The starting design was a nanobody (VHH) set against the largely helical surface of an HCP-like protein from Gigaspora margarita. The binding effects and structures described here were all computed, and none was measured in a laboratory.

Target sequence: MSSDKELCILGWKYQFGIDVEKDLEKAFDFYKQAADLGDAEGMFQIAEFYHLGIHVKKDRNKAFECFQKSASTGFEMGIS

Starting nanobody: QVQLVESGGGLVQAEGSLRLSCLVSGDISSPYVLGWYRQAPGKQREFVARIRTNGDTEYADSVRGRFTISKDNSKKTLYLQMGSLQPEDTAVYYCRLQGPESYWGQGTQVTVSS

A model of the two together, with the target as the first chain:
């Protein structure tokens, strides 16, 4: 299993408290690490955090940039 | 090997209602989160609602009070009851299963005319 995939799994676990206590800061951190490795799903999740203001202040411009980066990396659901 | 198939979209007048369904098939052995997203032409995909296996729900502010997410585990079906529909709700609606991997449906069109 690639390290970017493992990081996304950890982000998901902490975001929703799957077998661990929910921790949005850890979730964001793991998704960001995946995104920094070029993982399109990690980029999509970071974009969603900025779009909805999860753990971070809402930032439509950052969300838009992250959605577009996710789409150009191959995650089709990241484009508007 | 999970498949998601949405249905129930269509044309409806403003103030009308629709109920979307999402049939989940395949081998699902881990806890997961089910949700609805939507994408209007020329806009970013936006979160609509999600529901966890324990029944906890979350809604986008733009739909809170008008939409209700629910599921029927025996039918492996996710629902979105949409009420008080407005032209701004016009979009392709996608269901999503978020687990160790993310799975998306192909989408169903909802068009709200004034």

Residues are numbered sequentially along each chain, not by an antibody scheme. The binder's CDR1 and CDR2 lay against target Phe16 and Ile18. In CDR3, Gln98 and Pro100 rested on target Trp12, while Arg96 formed salt bridges with target Glu41 and Glu48. The framework also took part: Tyr37, Gln44, Phe47 and Trp104 met target residues including Glu48, Phe64, Leu52 and Phe44, respectively.

## Trial 1: Positions 33 and 102

Owing to the mutations valine 33 to phenylalanine and serine 102 to lysine, the complex was predicted to weaken. In CDR1, Val33 had packed against target Phe16; in CDR3, Ser102 had hydrogen-bonded to target Glu41. The variant could not be placed reliably. Either larger side chain may have crowded its site, but their effects could not be separated.

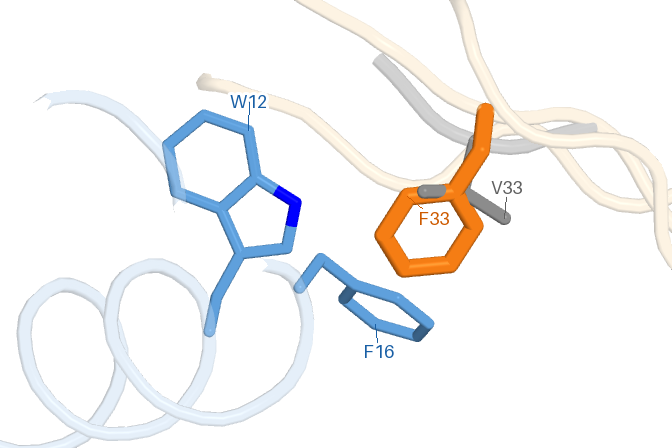
Valine 33 to phenylalanine near target Trp12 and Phe16, with the variant laid onto the earlier pose (old side chain gray, new orange, target blue). Here and below, any dashes link polar atoms that lie close in one sampled model; the discussion ignores those that don't recur across predictions.

## Trial 2: Positions 31 and 99

Proline 31 to tyrosine with glycine 99 to asparagine was predicted to bind more loosely than the working design. Pro31 had leaned on target Ile18, and Gly99, in CDR3, had grazed target Trp12. No dependable pose emerged to implicate either mutation, and both were dropped.

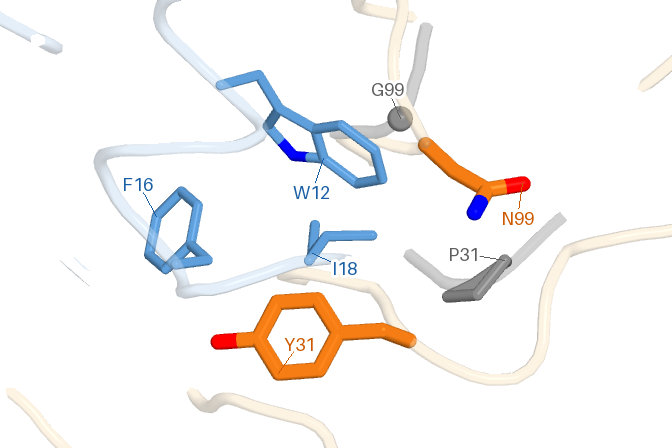
Proline 31 to tyrosine and glycine 99 to asparagine, with target Trp12, Phe16 and Ile18.

## Trial 3: Position 99

Glycine 99 to arginine had essentially no effect on predicted binding. Like glycine, arginine only brushed target Trp12. The neighboring Gln98 lost its backbone hydrogen bond to Trp12, its packing on target Phe16 and its hydrogen bond to target Tyr31. The contacts did not explain why these losses cost so little. Glycine stayed.

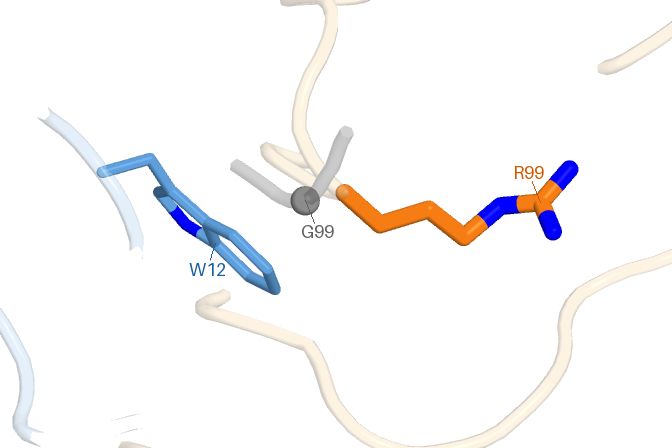
Glycine 99 to arginine, with target Trp12.

## Trial 4: Position 99

Glycine 99 to alanine gave about the same predicted binding as the working design. Alanine made no lasting target contact, and Gln98 lost the same interactions as in trial 3. That such different side chains disturbed their neighbor alike suggested that glycine's backbone freedom helped shape the loop. Glycine was again retained.

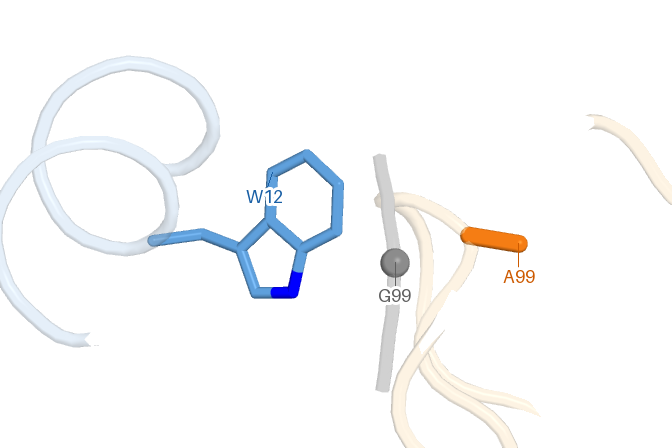
Glycine 99 to alanine, with target Trp12.

## Trial 5: Position 99

With glycine 99 changed to isoleucine, the modelled complex weakened. The glancing contact with target Trp12 gave way to an uncertain pose, and the mutation was discarded. Isoleucine branches close to the backbone, unlike alanine or arginine, and may have been harder for the loop to accommodate.

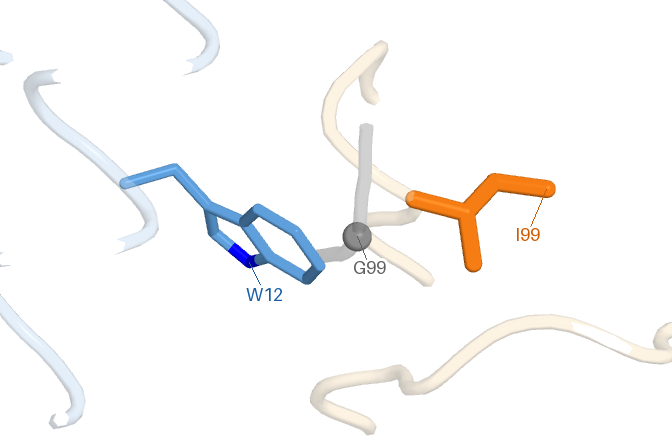
Glycine 99 to isoleucine, with target Trp12.

## Trial 6: Position 96

Arginine 96 to asparagine was predicted to be looser than the working design. Arg96 had paired with target Glu41 and Glu48 and packed on Phe44, whereas the variant had no reliable placement. Short, neutral asparagine probably lacked both the reach and the charge for this acidic patch. Arginine remained.

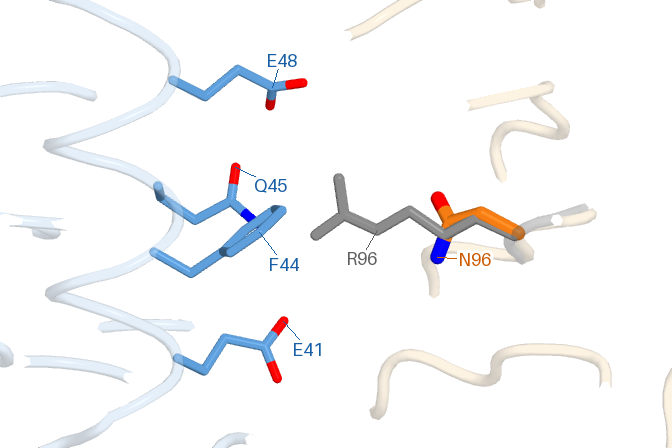
Arginine 96 to asparagine, laid onto the earlier pose, with target Glu41, Phe44, Gln45 and Glu48.

## Trial 7: Position 102

Serine 102 to asparagine was favorable for predicted binding and entered the working design. Serine's hydrogen bond to target Glu41 was replaced by packing against the same residue. Meanwhile, binder Gln98 left target Phe16, and binder Trp104 left target Phe75. The somewhat larger polar side chain may have fitted better beside Glu41, although the contacts alone did not account for the gain.

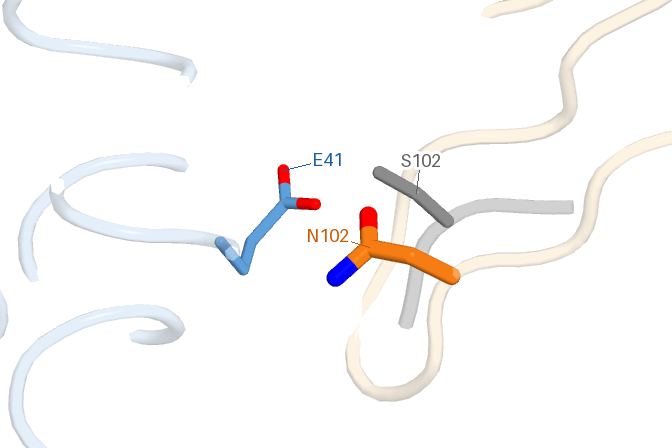
Serine 102 to asparagine, with target Glu41.

## Trial 8: Position 52

Arginine 52 to alanine gave a far better predicted binder and was carried forward. In CDR2, Arg52 had packed on target Phe16 and hydrogen-bonded to its backbone; alanine made no persistent contact. Elsewhere, framework Arg45 and Trp104 settled against target Met77, while binder Asn102 left target Glu41. Burying a long, charged side chain can cost more than its contacts repay, and removing this one may have let the nanobody seat more comfortably.

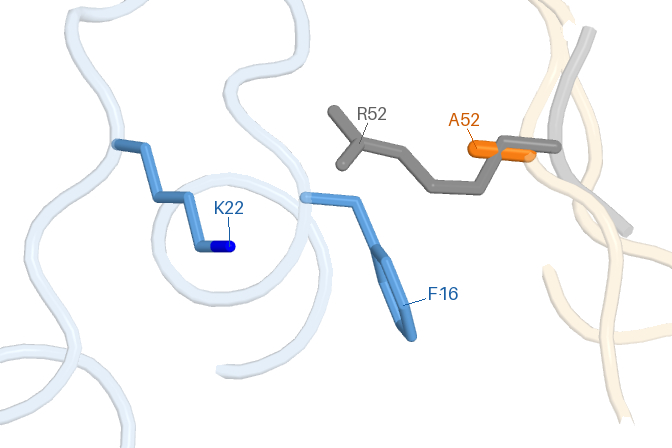
Arginine 52 to alanine, with target Phe16 and Lys22.

## Trial 9: Position 98

On changing glutamine 98 to methionine, the complex was predicted to weaken. Methionine kept the backbone hydrogen bond and packing with target Trp12 and added packing on Phe16, but lost the hydrogen bond to target Tyr31. The added nonpolar contact apparently did not replace the polar amide, so glutamine stayed.

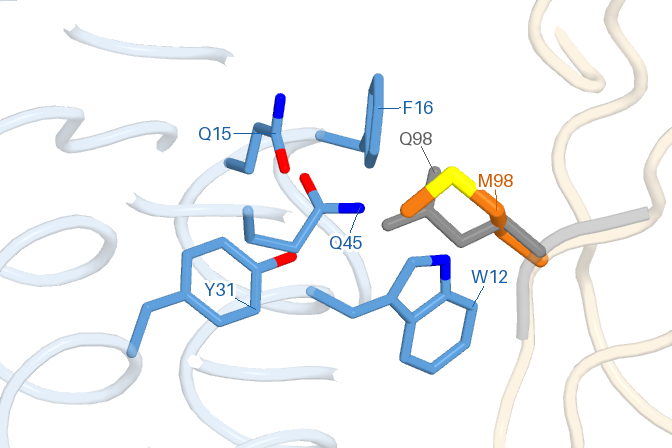
Glutamine 98 to methionine, with target Trp12, Gln15, Phe16, Tyr31 and Gln45.

## Trial 10: Position 100

Proline 100 to alanine was computed to be much looser than the working design and was set aside. Proline had packed against target Trp12, whereas alanine merely skimmed Trp12 and Ile9. Binder Trp104 also lost target Met77. Proline's ring probably supplied both a surface for the aromatic partner and stiffness for CDR3.

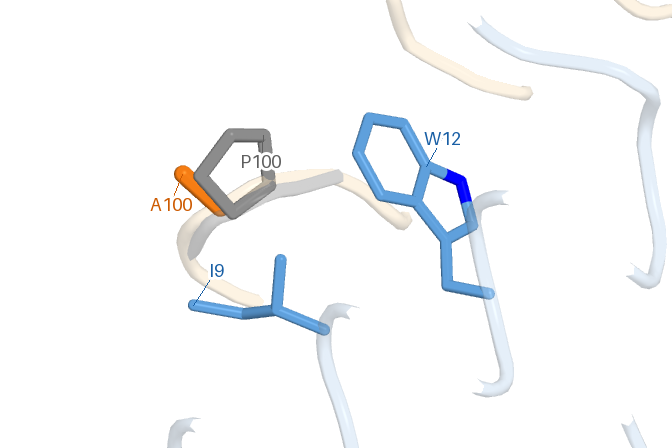
Proline 100 to alanine, with target Ile9 and Trp12.

## Trial 11: Positions 98 and 99

Glutamine 98 to tryptophan with glycine 99 to threonine was strongly unfavorable for predicted binding. Gln98 had engaged target Trp12 and Tyr31, with Gly99 at the edge of Trp12; the variant found no convincing pose. Bulk at 98, branching at 99 or both could have been responsible. Neither was kept.

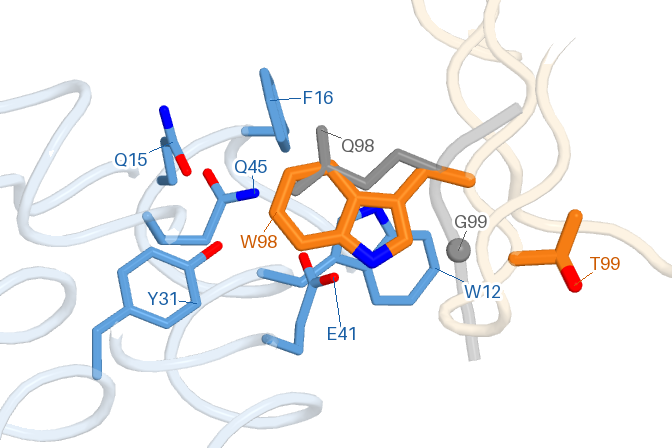
Glutamine 98 to tryptophan and glycine 99 to threonine, with target Trp12, Gln15, Phe16, Tyr31, Glu41 and Gln45.

## Trial 12: Position 58

Glutamate 58 to tyrosine gave a much worse predicted binder. This CDR2 residue exchanged a faint contact with target Ile54 for one with target Lys22, and binder Trp104 lost target Met77. Such small changes did not explain so large a drop, though losing a negative charge near target lysines might have contributed. Glutamate was retained.

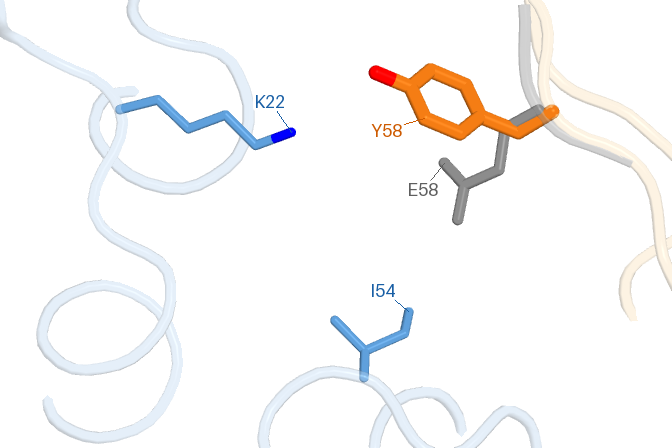
Glutamate 58 to tyrosine, with target Lys22 and Ile54.

## Trial 13: Positions 29 and 31

Owing to serine 29 to proline and proline 31 to lysine, the modelled complex strengthened, and both CDR1 mutations joined the working design. Lys31 preserved the packing on target Ile18 and added a salt bridge to Asp19, a natural fit for a hydrocarbon stem with a charged tip. Position 29 had no stable target contact before or after. Binder Asn102 regained target Glu41, while binder Arg45 and Trp104 left Met77. The salt bridge was a plausible cause, but Pro29 might also have helped by stiffening the loop.

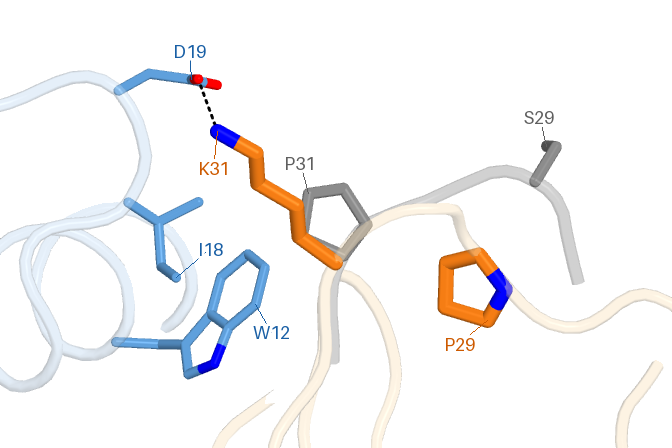
Proline 31 to lysine and serine 29 to proline, with target Trp12, Ile18 and Asp19.

## Trial 14: Positions 99 and 102

Glycine 99 to arginine with asparagine 102 to valine was predicted to be far looser than the working design. Gly99 had skirted target Trp12 and Asn102 had packed on target Glu41, but the variant's position was uncertain. Arginine alone had been neutral in trial 3, which cast suspicion on nonpolar valine beside an acid, although the background had since changed. Both were dropped.

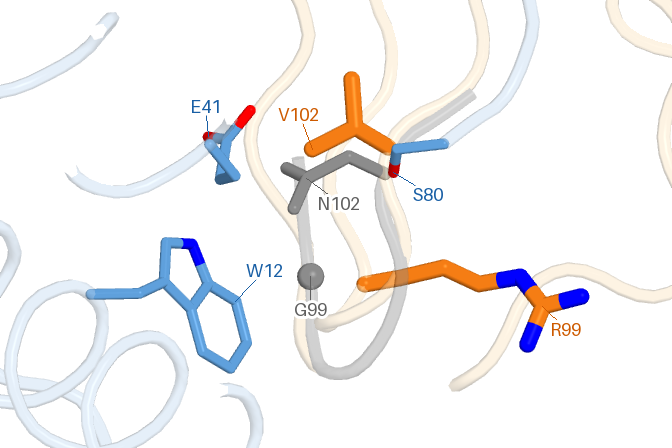
Asparagine 102 to valine and glycine 99 to arginine, with target Trp12, Glu41 and Ser80.

## Trial 15: Position 98

Glutamine 98 to phenylalanine was unfavorable in the prediction and was not adopted. The backbone hydrogen bond to target Trp12 survived, and the ring packed on target Trp12, Phe16, Tyr31 and Gln45, but the hydrogen bond to Tyr31 disappeared. As with methionine, broader packing seemed a poor exchange for the amide. That bond may not have been the whole explanation, since trials 3 and 4 had lost it without evident cost.

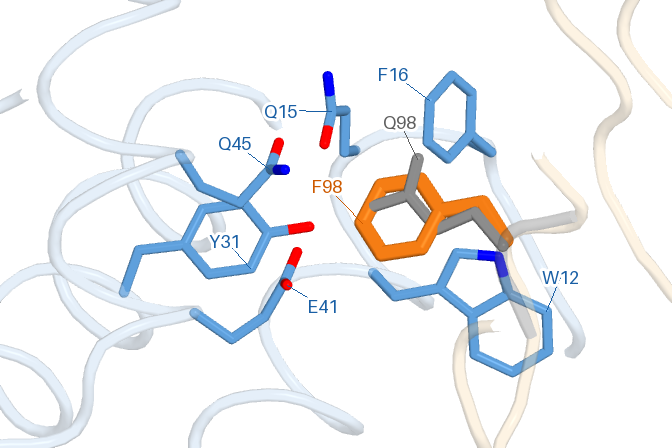
Glutamine 98 to phenylalanine, with target Trp12, Gln15, Phe16, Tyr31, Glu41 and Gln45.

## Trial 16: Positions 96 and 98

Arginine 96 to leucine with glutamine 98 to asparagine gave a far worse predicted binder and was discarded. Arg96 had by then held a salt bridge to target Glu41 and a hydrogen bond to Gln45, while Gln98 had reached target Trp12 and Tyr31. No trustworthy pose remained. Leucine removed the charge and asparagine shortened the amide's reach, so either could have contributed.

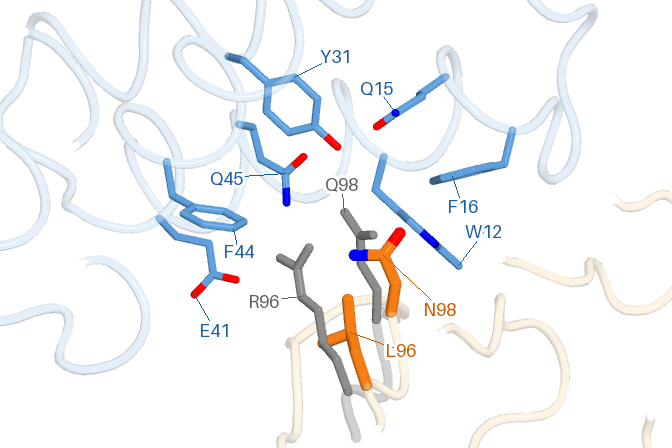
Glutamine 98 to asparagine and arginine 96 to leucine, with target Trp12, Gln15, Phe16, Tyr31, Glu41, Phe44 and Gln45.

## The final design

The best design overall came from trial 13 and differed from the start by Pro29, Lys31, Ala52 and Asn102. It was predicted to bind far better, with a confidently modelled interface.

Final nanobody: QVQLVESGGGLVQAEGSLRLSCLVSGDIPSKYVLGWYRQAPGKQREFVARIATNGDTEYADSVRGRFTISKDNSKKTLYLQMGSLQPEDTAVYYCRLQGPENYWGQGTQVTVSS

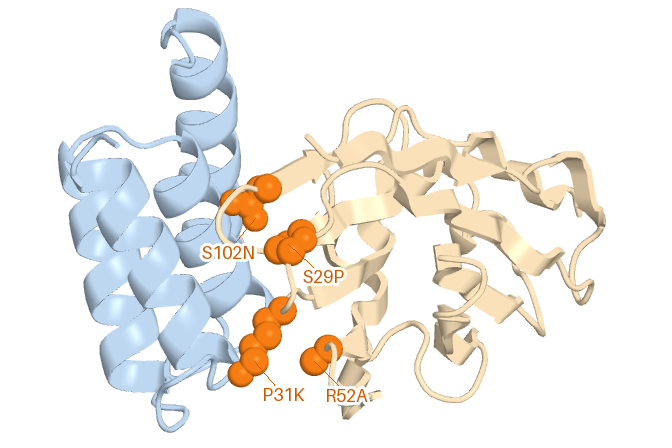
The whole final complex, with the target pale blue, the binder pale orange and side chains that differ from the start as orange spheres.

The predictions favored an interface built around CDR3: long, positive Arg96 facing target Glu41 and Gln45, polar Gln98 against Trp12 and Tyr31, Pro100 on Trp12, and Asn102 beside Glu41. Nothing tried improved on glycine at 99. In the other loops, they favored small alanine at 52, glutamate at 58, and Lys31 reaching target Ile18 and Asp19, in company with Pro29.

The rest of the modelled interface matched nonpolar surfaces and opposite charges. Binder Val33 and Arg50 covered target Phe16, Tyr37 and Trp104 met target Phe44, Phe47 met Leu52, and Gln44 lay on Phe64 and Phe67. Target Glu48 paired with binder Arg50 and Tyr37, and target Lys58 with binder Asp61.

The predictions argued against removing the charge at 96, nonpolar replacements at 98, isoleucine at 99, alanine at 100, tyrosine at 58 and arginine at 52. Across these trials, they favored suitable shape and polarity over simply making more contacts.